Engineer: A tryptophan on a strand, with histidine-bearing and hydrophobic loops nearby, marks this site on an archaeal Rieske domain-containing protein. The binder is a nanobody, numbered sequentially rather than by an antibody scheme.

The target is: MSQERATGPQEIKVAEPNEIMDGGSKIIQVQGRNIALFRVKDQYFAISNNCLHRGGPLGEGEVRNYEVTCPWHGWKYNLLDGSFSLIPTLKVKTYPVKVEPEGIFIEA

The starting binder is: EVQLVESGGGLVQAGGSLRLFCAASGFTLNYPIMAWLRQAPGKRREWVALIFEDGRLYYADSVKDRFTISRDNAKNTVSLQMNSLKPEDTAIYFCARLSDWARILWGQGTQVTVSS

Co-folded model of the target and the binder:
């Protein structure tokens, strides 16, 4: 009987080192999940790419002060914890990010 | 004039049920996200339930499986069915509309008091 290791979190390489410029982002598909990866200074943040409103692409949104604004209808999310600015208990999923010499990894 | 008016509040014994209504005027309910919030004395206003235009629902953990939000587009109303009420549900309940640009329209609120 095989143990299903794949049902737990896995570290998945999603970007090369410095592939993403400061203030930039990358939209990635990981195990069927649509994820937006952001770089702000030396920090990386990964959140679900789908805005809670109508699924707008958060990875195409403007980032200011660790907050991304969905380009469709202006909903704003905290990159650190995924919280919606007006209703902080309403959150997009966040994913831990690990930065290594060989690339940028997320736990998905 | 764009307006939300809550009704249906009152005094109820613990374990009882109550249904709140929110009448909207000046706009139709079939496009915006509608919500119920509550504020207990001395506490912050908290989000209780949301209904999205596509039917998705959100409930605070404290009311999940006890409260049901619904929308009646023909009557232009949103309601909140509250079952298995507890004294900690005592609060002023507010109806709210979230607009496209994250603006919130509030109603005046209706008092719900749950006695032990």
């Amino acid at each position: 009987m095989s143990q299903e290791r794949a049902t737990g979190p896995q570290e998945i390489k999603v970007a090369e080192p410095n592939e993403i410029m400061d203030g930039g982002s990358k939209i990635i598909q990981v195990q069927g999940r649509n994820i937006a990866l952001f770089r702000v200074k030396d920090q990386y943040f990964a959140i679900s790419n789908n805005c809670l409103h109508r699924g707008g692409p958060l990875g195409e949104g403007e980032v200011r002060n660790y907050e991304v604004t969905c380009p469709w209808h202006g909903w704003k999310y905290n990159l650190l914890d995924g919280s919606f600015s007006l209703i902080p208990t309403l959150k997009v999923k966040t994913y831990p990010v690990k930065v290594e010499p060989e690339g940028i990894f997320i736990e998905a | 004039e764009v307006q939300l008016v809550e009704s249906g509040g009152g005094l109820v014994q613990a374990g009882g049920s109550l249904r709140l209504f929110c009448a909207a005027s000046g706009f139709t309910l079939n496009y915006p996200i509608m919500a119920w919030l509550r504020q207990a004395p001395g506490k912050r206003r908290e989000w209780v339930a949301l209904i999205f235009e596509d039917g998705r629902l959100y409930y605070a953990d404290s009311v999940k499986d006890r409260f049901t939000i619904s929308r009646d587009n023909a009557k232009n109303t949103v309601s909140l069915q509250m079952n298995s009420l507890k004294p900690e549900d005592t609060a002023i309940y507010f109806c709210a509309r979230l607009s496209d640009w994250a603006r919130i329209l509030w109603g005046q609120g209706t008092q719900v008091t749950v006695s032990s």

How do they meet?

Analyst: All structures and outcomes here are computed, not measured. Binder I33 and L98 rest on that tryptophan, target W75. CDR2 reaches target L52, H53, R54, T89 and L90, CDR3 lies against H73 and L86, and binder W47 and L50 cover I87.

Engineer: Would L29→S outcompete the starting design for the target?

Analyst: Plausibly yes, by prediction, so it becomes the template, our best design so far. Neither side chain at this CDR1 position steadily touches the target. Binder D100 gains hydrogen bonds to target H53 and, through its backbone, W75, so any benefit seems indirect.

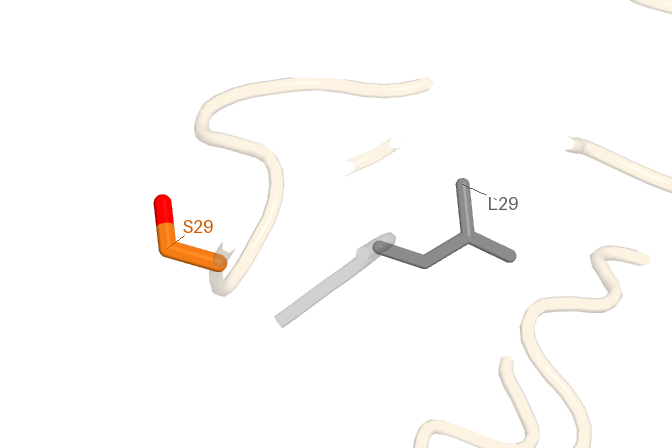
L29→S, with no target residue close enough to draw; close-ups show old side chains gray, new ones orange and target residues blue. The close-ups each come from a single predicted structure, whose polar contacts are dashed; a bond that most other predictions lack is treated as absent in the text.

Engineer: Tell me plainly whether A102→N/R103→E helps or harms binding.

Analyst: It harms predicted binding. In CDR3, A102 sits against target W75, whereas asparagine lies against L86. R103 has no steady contact, and glutamate only grazes L86. A polar amide may suit this hydrophobic patch poorly, but the pair doesn't separate the mutations.

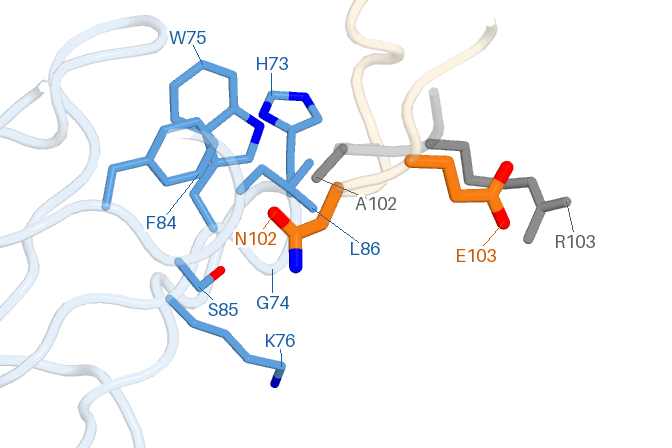
A102→N/R103→E near target W75, F84 and L86.

Engineer: Does L98→I/I104→L make this a weaker binder?

Analyst: Stronger, in fact, as modelled, and both mutations join the template. CDR3 position 98 moves from target W75 to L86, position 104 lets go of L86, and binder A102 gains F84. Changed side-chain branching may seat the loop better, though neither mutation can take the credit alone.

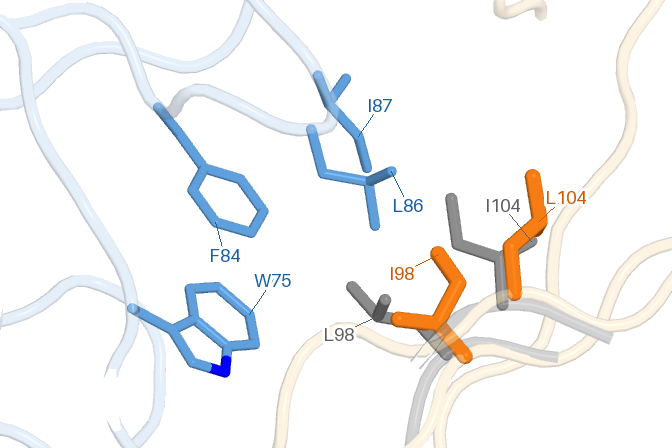
L98→I/I104→L with target W75, F84, L86 and I87.

Engineer: Would A102→N alone beat this template?

Analyst: No, it is predicted to lose badly. Alanine nestles against target W75 and F84; asparagine instead touches L86 and hydrogen-bonds to S85. Binder E53 and W101 gain hydrogen bonds, but D100 loses its hold on target H53 and R54. The larger side chain probably displaces CDR3, at a cost the new bonds don't repay.

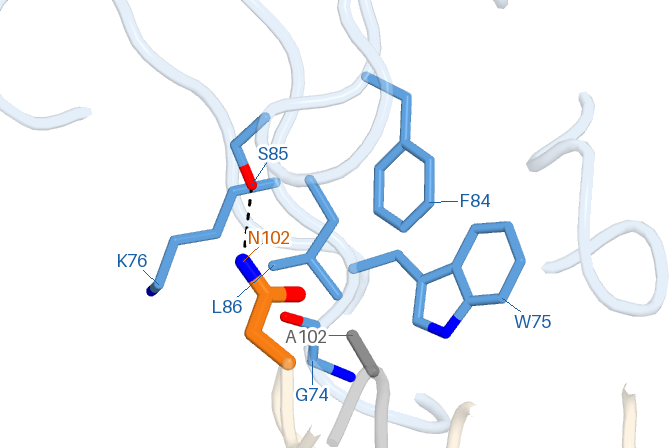
A102→N among target W75, F84, S85 and L86.

Engineer: Does I33→Y/E53→D help or harm?

Analyst: It harms, computationally. In CDR1, tyrosine gives up isoleucine's contact with target W75 for hydrogen bonds to H53 and R54. In CDR2, aspartate keeps the salt bridge to R54. Binder L50 loses target I87 and D100 loses H73, despite new packing by W47 and Y58. Tyrosine's bulk is a suspect, but it isn't isolated.

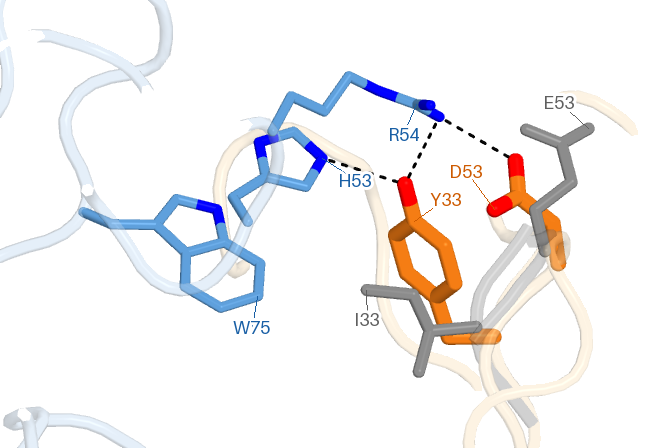
I33→Y/E53→D beside target H53, R54 and W75.

Engineer: I wonder whether D100→N/A102→F weakens binding.

Analyst: Yes, expected binding is much weaker. D100 bonds with target H53, R54 and W75, while asparagine here only leans on H73. Phenylalanine keeps W75 and F84 and adds G74 and K76. That broader contact may come at the price of pushing the loop out of position.

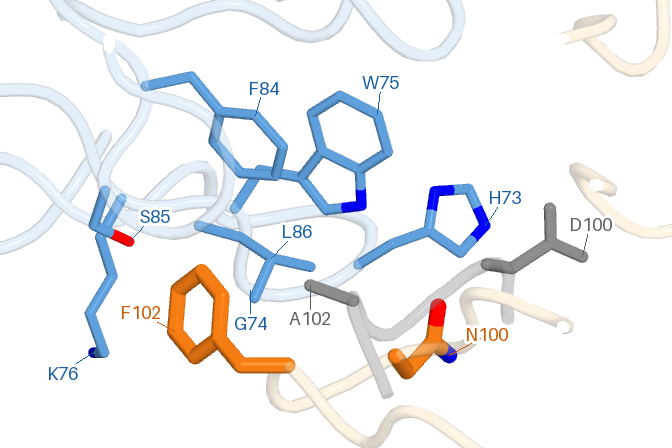
D100→N/A102→F near target H73, G74, W75, K76 and F84.

Engineer: Would I33→L/S99→A outcompete the template?

Analyst: No, the prediction has it losing. Leucine still meets target W75, while CDR3 position 99 loses its faint touch there. Some contacts form elsewhere, but binder D100 releases target H53 and L50 releases I87. Even conservative mutations can apparently disturb their neighbours.

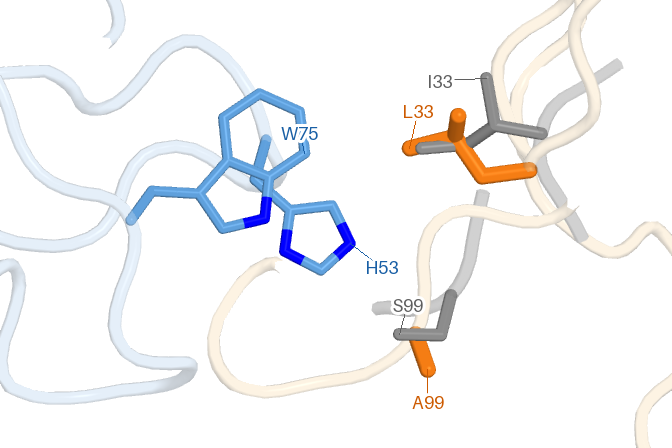
I33→L/S99→A with target H53 and W75.

Engineer: Plainly, is R56→H a help or a harm?

Analyst: A large predicted harm. This CDR2 arginine hydrogen-bonds to the backbone of target L52 and H53, whereas histidine merely brushes L52. Arginine is long and rich in hydrogen-bond donors, and the shorter ring probably cannot reach the same backbone.

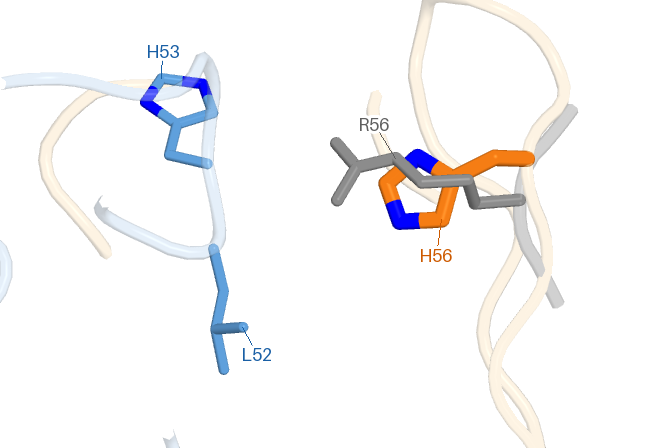
R56→H facing target L52 and H53.

Engineer: Is the binder weaker with D100→N alone?

Analyst: Not weaker, just about equivalent in the model, so the template keeps aspartate. Asparagine loses the R54 salt bridge and H73 contact, but still packs against and hydrogen-bonds to target H53, and keeps the backbone bond to W75. The charge looks dispensable, which points to A102→F, alone or in combination, as the earlier pair's problem.

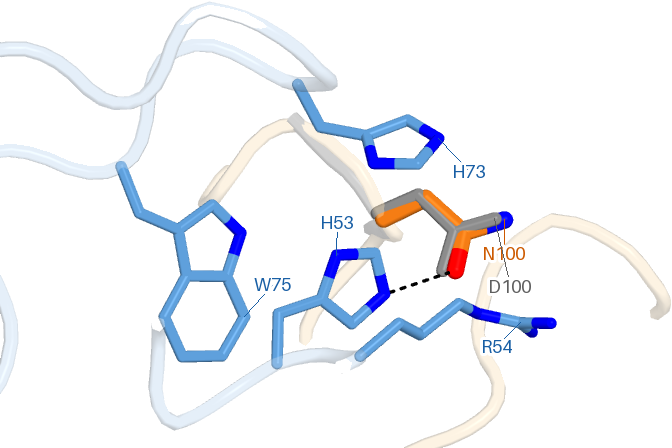
D100→N with target H53, R54, H73 and W75.

Engineer: Would F52→D/Y58→R win against the template?

Analyst: No, it is expected to lose heavily. These CDR2 rings, F52 and Y58, lie against target W75 and L90 respectively. The variant has no reliable pose, so its contacts can't be read. Putting charges against hydrophobic surface is a plausible cause.

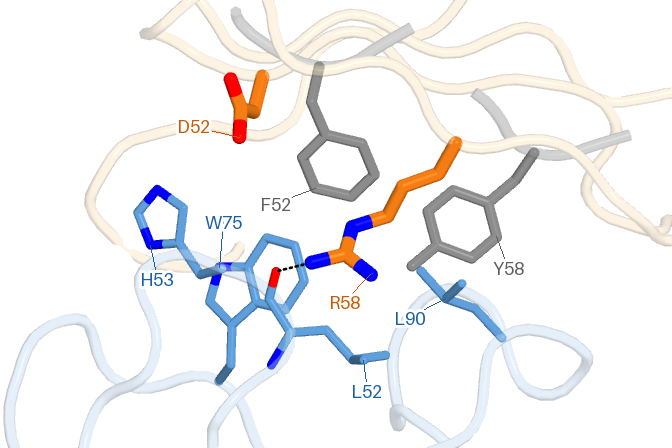
F52→D/Y58→R near target L52, H53, W75 and L90.

Engineer: Tell me whether Y58→S/I98→F helps or harms.

Analyst: It harms modelled binding greatly. The template has Y58 on target L90 and I98 on L86, and again the variant's placement is too uncertain to describe. Serine could leave a gap and phenylalanine could crowd CDR3, but either explanation is conjecture.

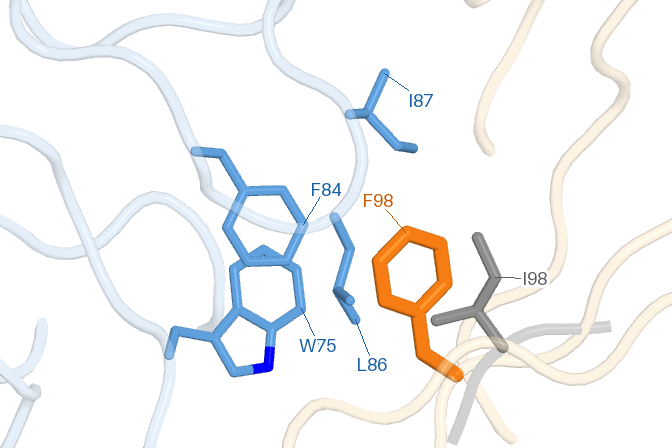
I98→F, one mutation of the pair, near target W75, F84, L86 and I87.

Engineer: Might E53→D/R103→E give a weaker binder?

Analyst: No, a stronger one by prediction, and it becomes the template. The shorter acid keeps its salt bridge to target R54, and E103 skims L86 where arginine had no steady contact. Binder F52 switches from W75 to L90, P32 gains H53 and Y58 gains T89. Binder R56 loses its H53 backbone bond, and D100 loses H73. The gain may lie in this repacking. Each mutation appeared earlier in a losing pair, so those losses didn't rule them out.

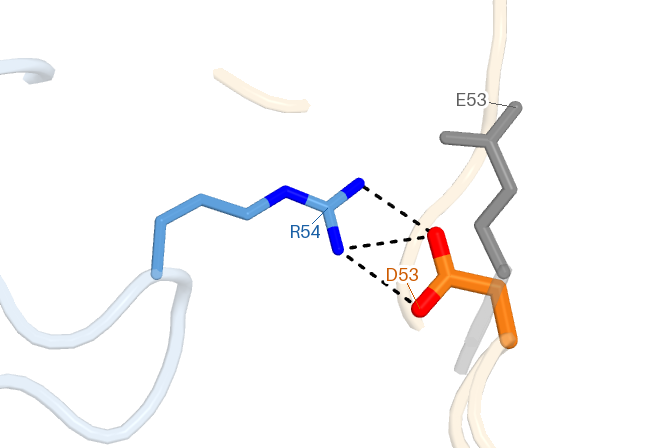
E53→D, one mutation of the pair, opposite target R54.

Engineer: Would Y58→E outcompete that template?

Analyst: No, it falls far behind in the prediction. Tyrosine covers target T89 and L90, while glutamate hardly reaches L90. Binder P32, L50 and F52 also lose contacts, though W47, R56 and D100 gain some. This single mutation suggests that the ring supports the surrounding packing.

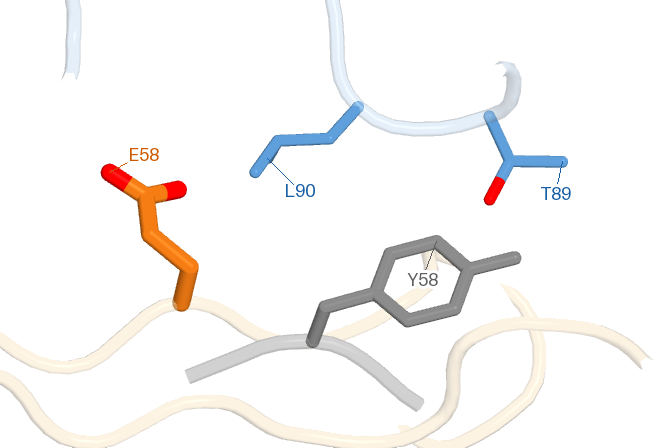
Y58→E beside target T89 and L90.

Engineer: Help or harm from Y58→R/S99→L?

Analyst: Severe computed harm. Arginine trades tyrosine's packing for glancing contact with target L52, L90 and K91, and leucine, like serine, scarcely meets W75. The binder shifts: W47 gains target T89 and I33 gains H53, while P32, L50 and F52 lose contacts. Loss of the ring may again be responsible, though position 99 changes too.

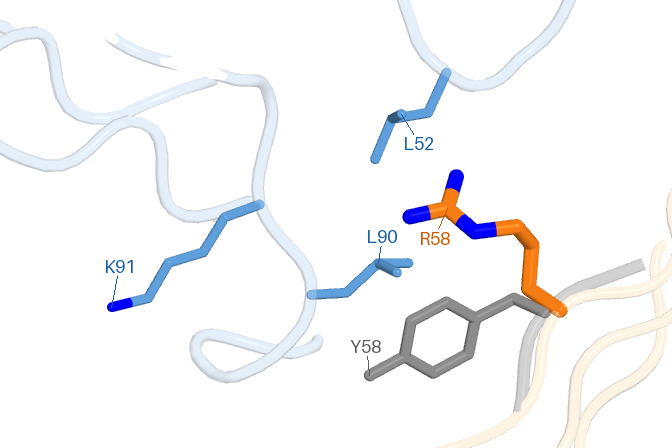
Y58→R, one mutation of the pair, near target L52, L90 and K91, with the old binder overlaid on the new pose.

Engineer: Does Y58→I/I98→V weaken the binder?

Analyst: Yes, predicted binding is weaker. Isoleucine at 58 holds target L90 but not T89. Valine at 98 holds L86 but not I87, which I98 reaches in this template, and binder A102 loses W75. Both replacements are hydrophobic but smaller, and probably cover too little surface.

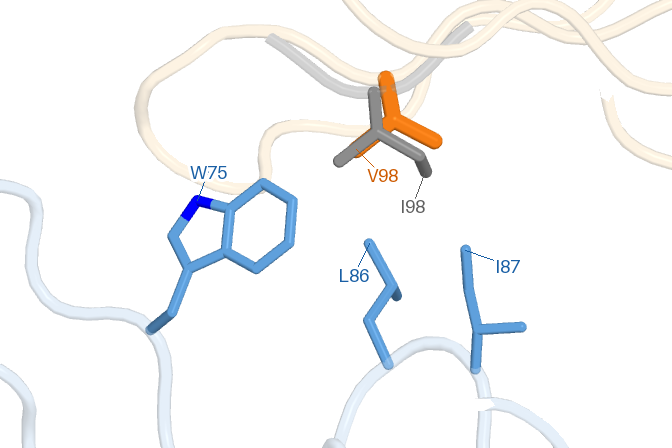
I98→V, one mutation of the pair, with target W75, L86 and I87.

Engineer: Would D100→I beat the template?

Analyst: No, it is modelled to lose. Isoleucine keeps the packing on target H53 and the backbone bond to W75, but drops the H53 hydrogen bond and R54 salt bridge. Since asparagine did without that bridge in the previous template, the hydrogen bond is likely the costlier loss.

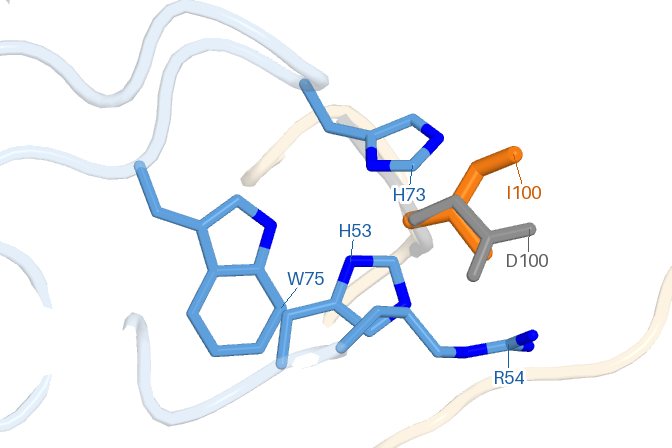
D100→I with target H53, R54, H73 and W75.

Engineer: Which design is best overall?

Analyst: The one carrying L29→S/E53→D/L98→I/R103→E/I104→L. It is predicted to bind far better than the start, with a confidently modelled interface.

Its sequence is: EVQLVESGGGLVQAGGSLRLFCAASGFTSNYPIMAWLRQAPGKRREWVALIFDDGRLYYADSVKDRFTISRDNAKNTVSLQMNSLKPEDTAIYFCARISDWAELLWGQGTQVTVSS

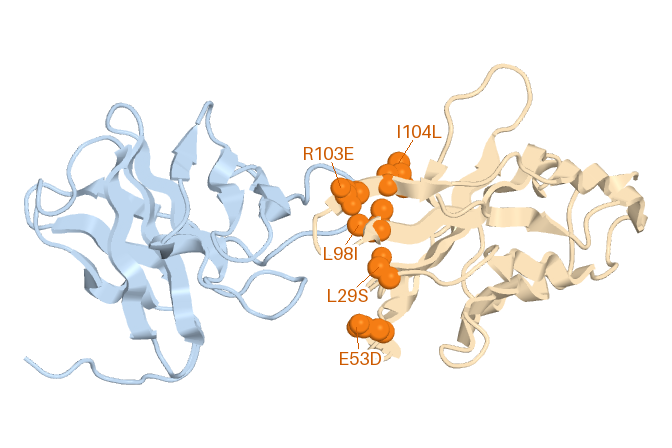
The final complex, with the target pale blue, the binder pale orange and side chains that differ from the start as orange spheres.

Engineer: What does this target want from a binder?

Analyst: The predictions favor closely fitted hydrophobic cover over target W75, F84, L86, I87 and L90. That means tyrosine at binder 58, spanning T89 and L90, and a small alanine at 102 against W75 and F84. I33, F52 and I98 fill out the patch, though their evidence comes from paired mutations. W47, L50, P32 and W101, the last on target H73, also make contact but are never varied.

Along the polar edge, the predictions favor arginine at binder 56 for the backbone of target L52, an acid at 53 facing R54, and aspartate or asparagine at 100 to hydrogen-bond with target H53. They argue against charged or smaller replacements at 58, larger side chains at 102, histidine at 56, and a purely hydrophobic side chain at 100.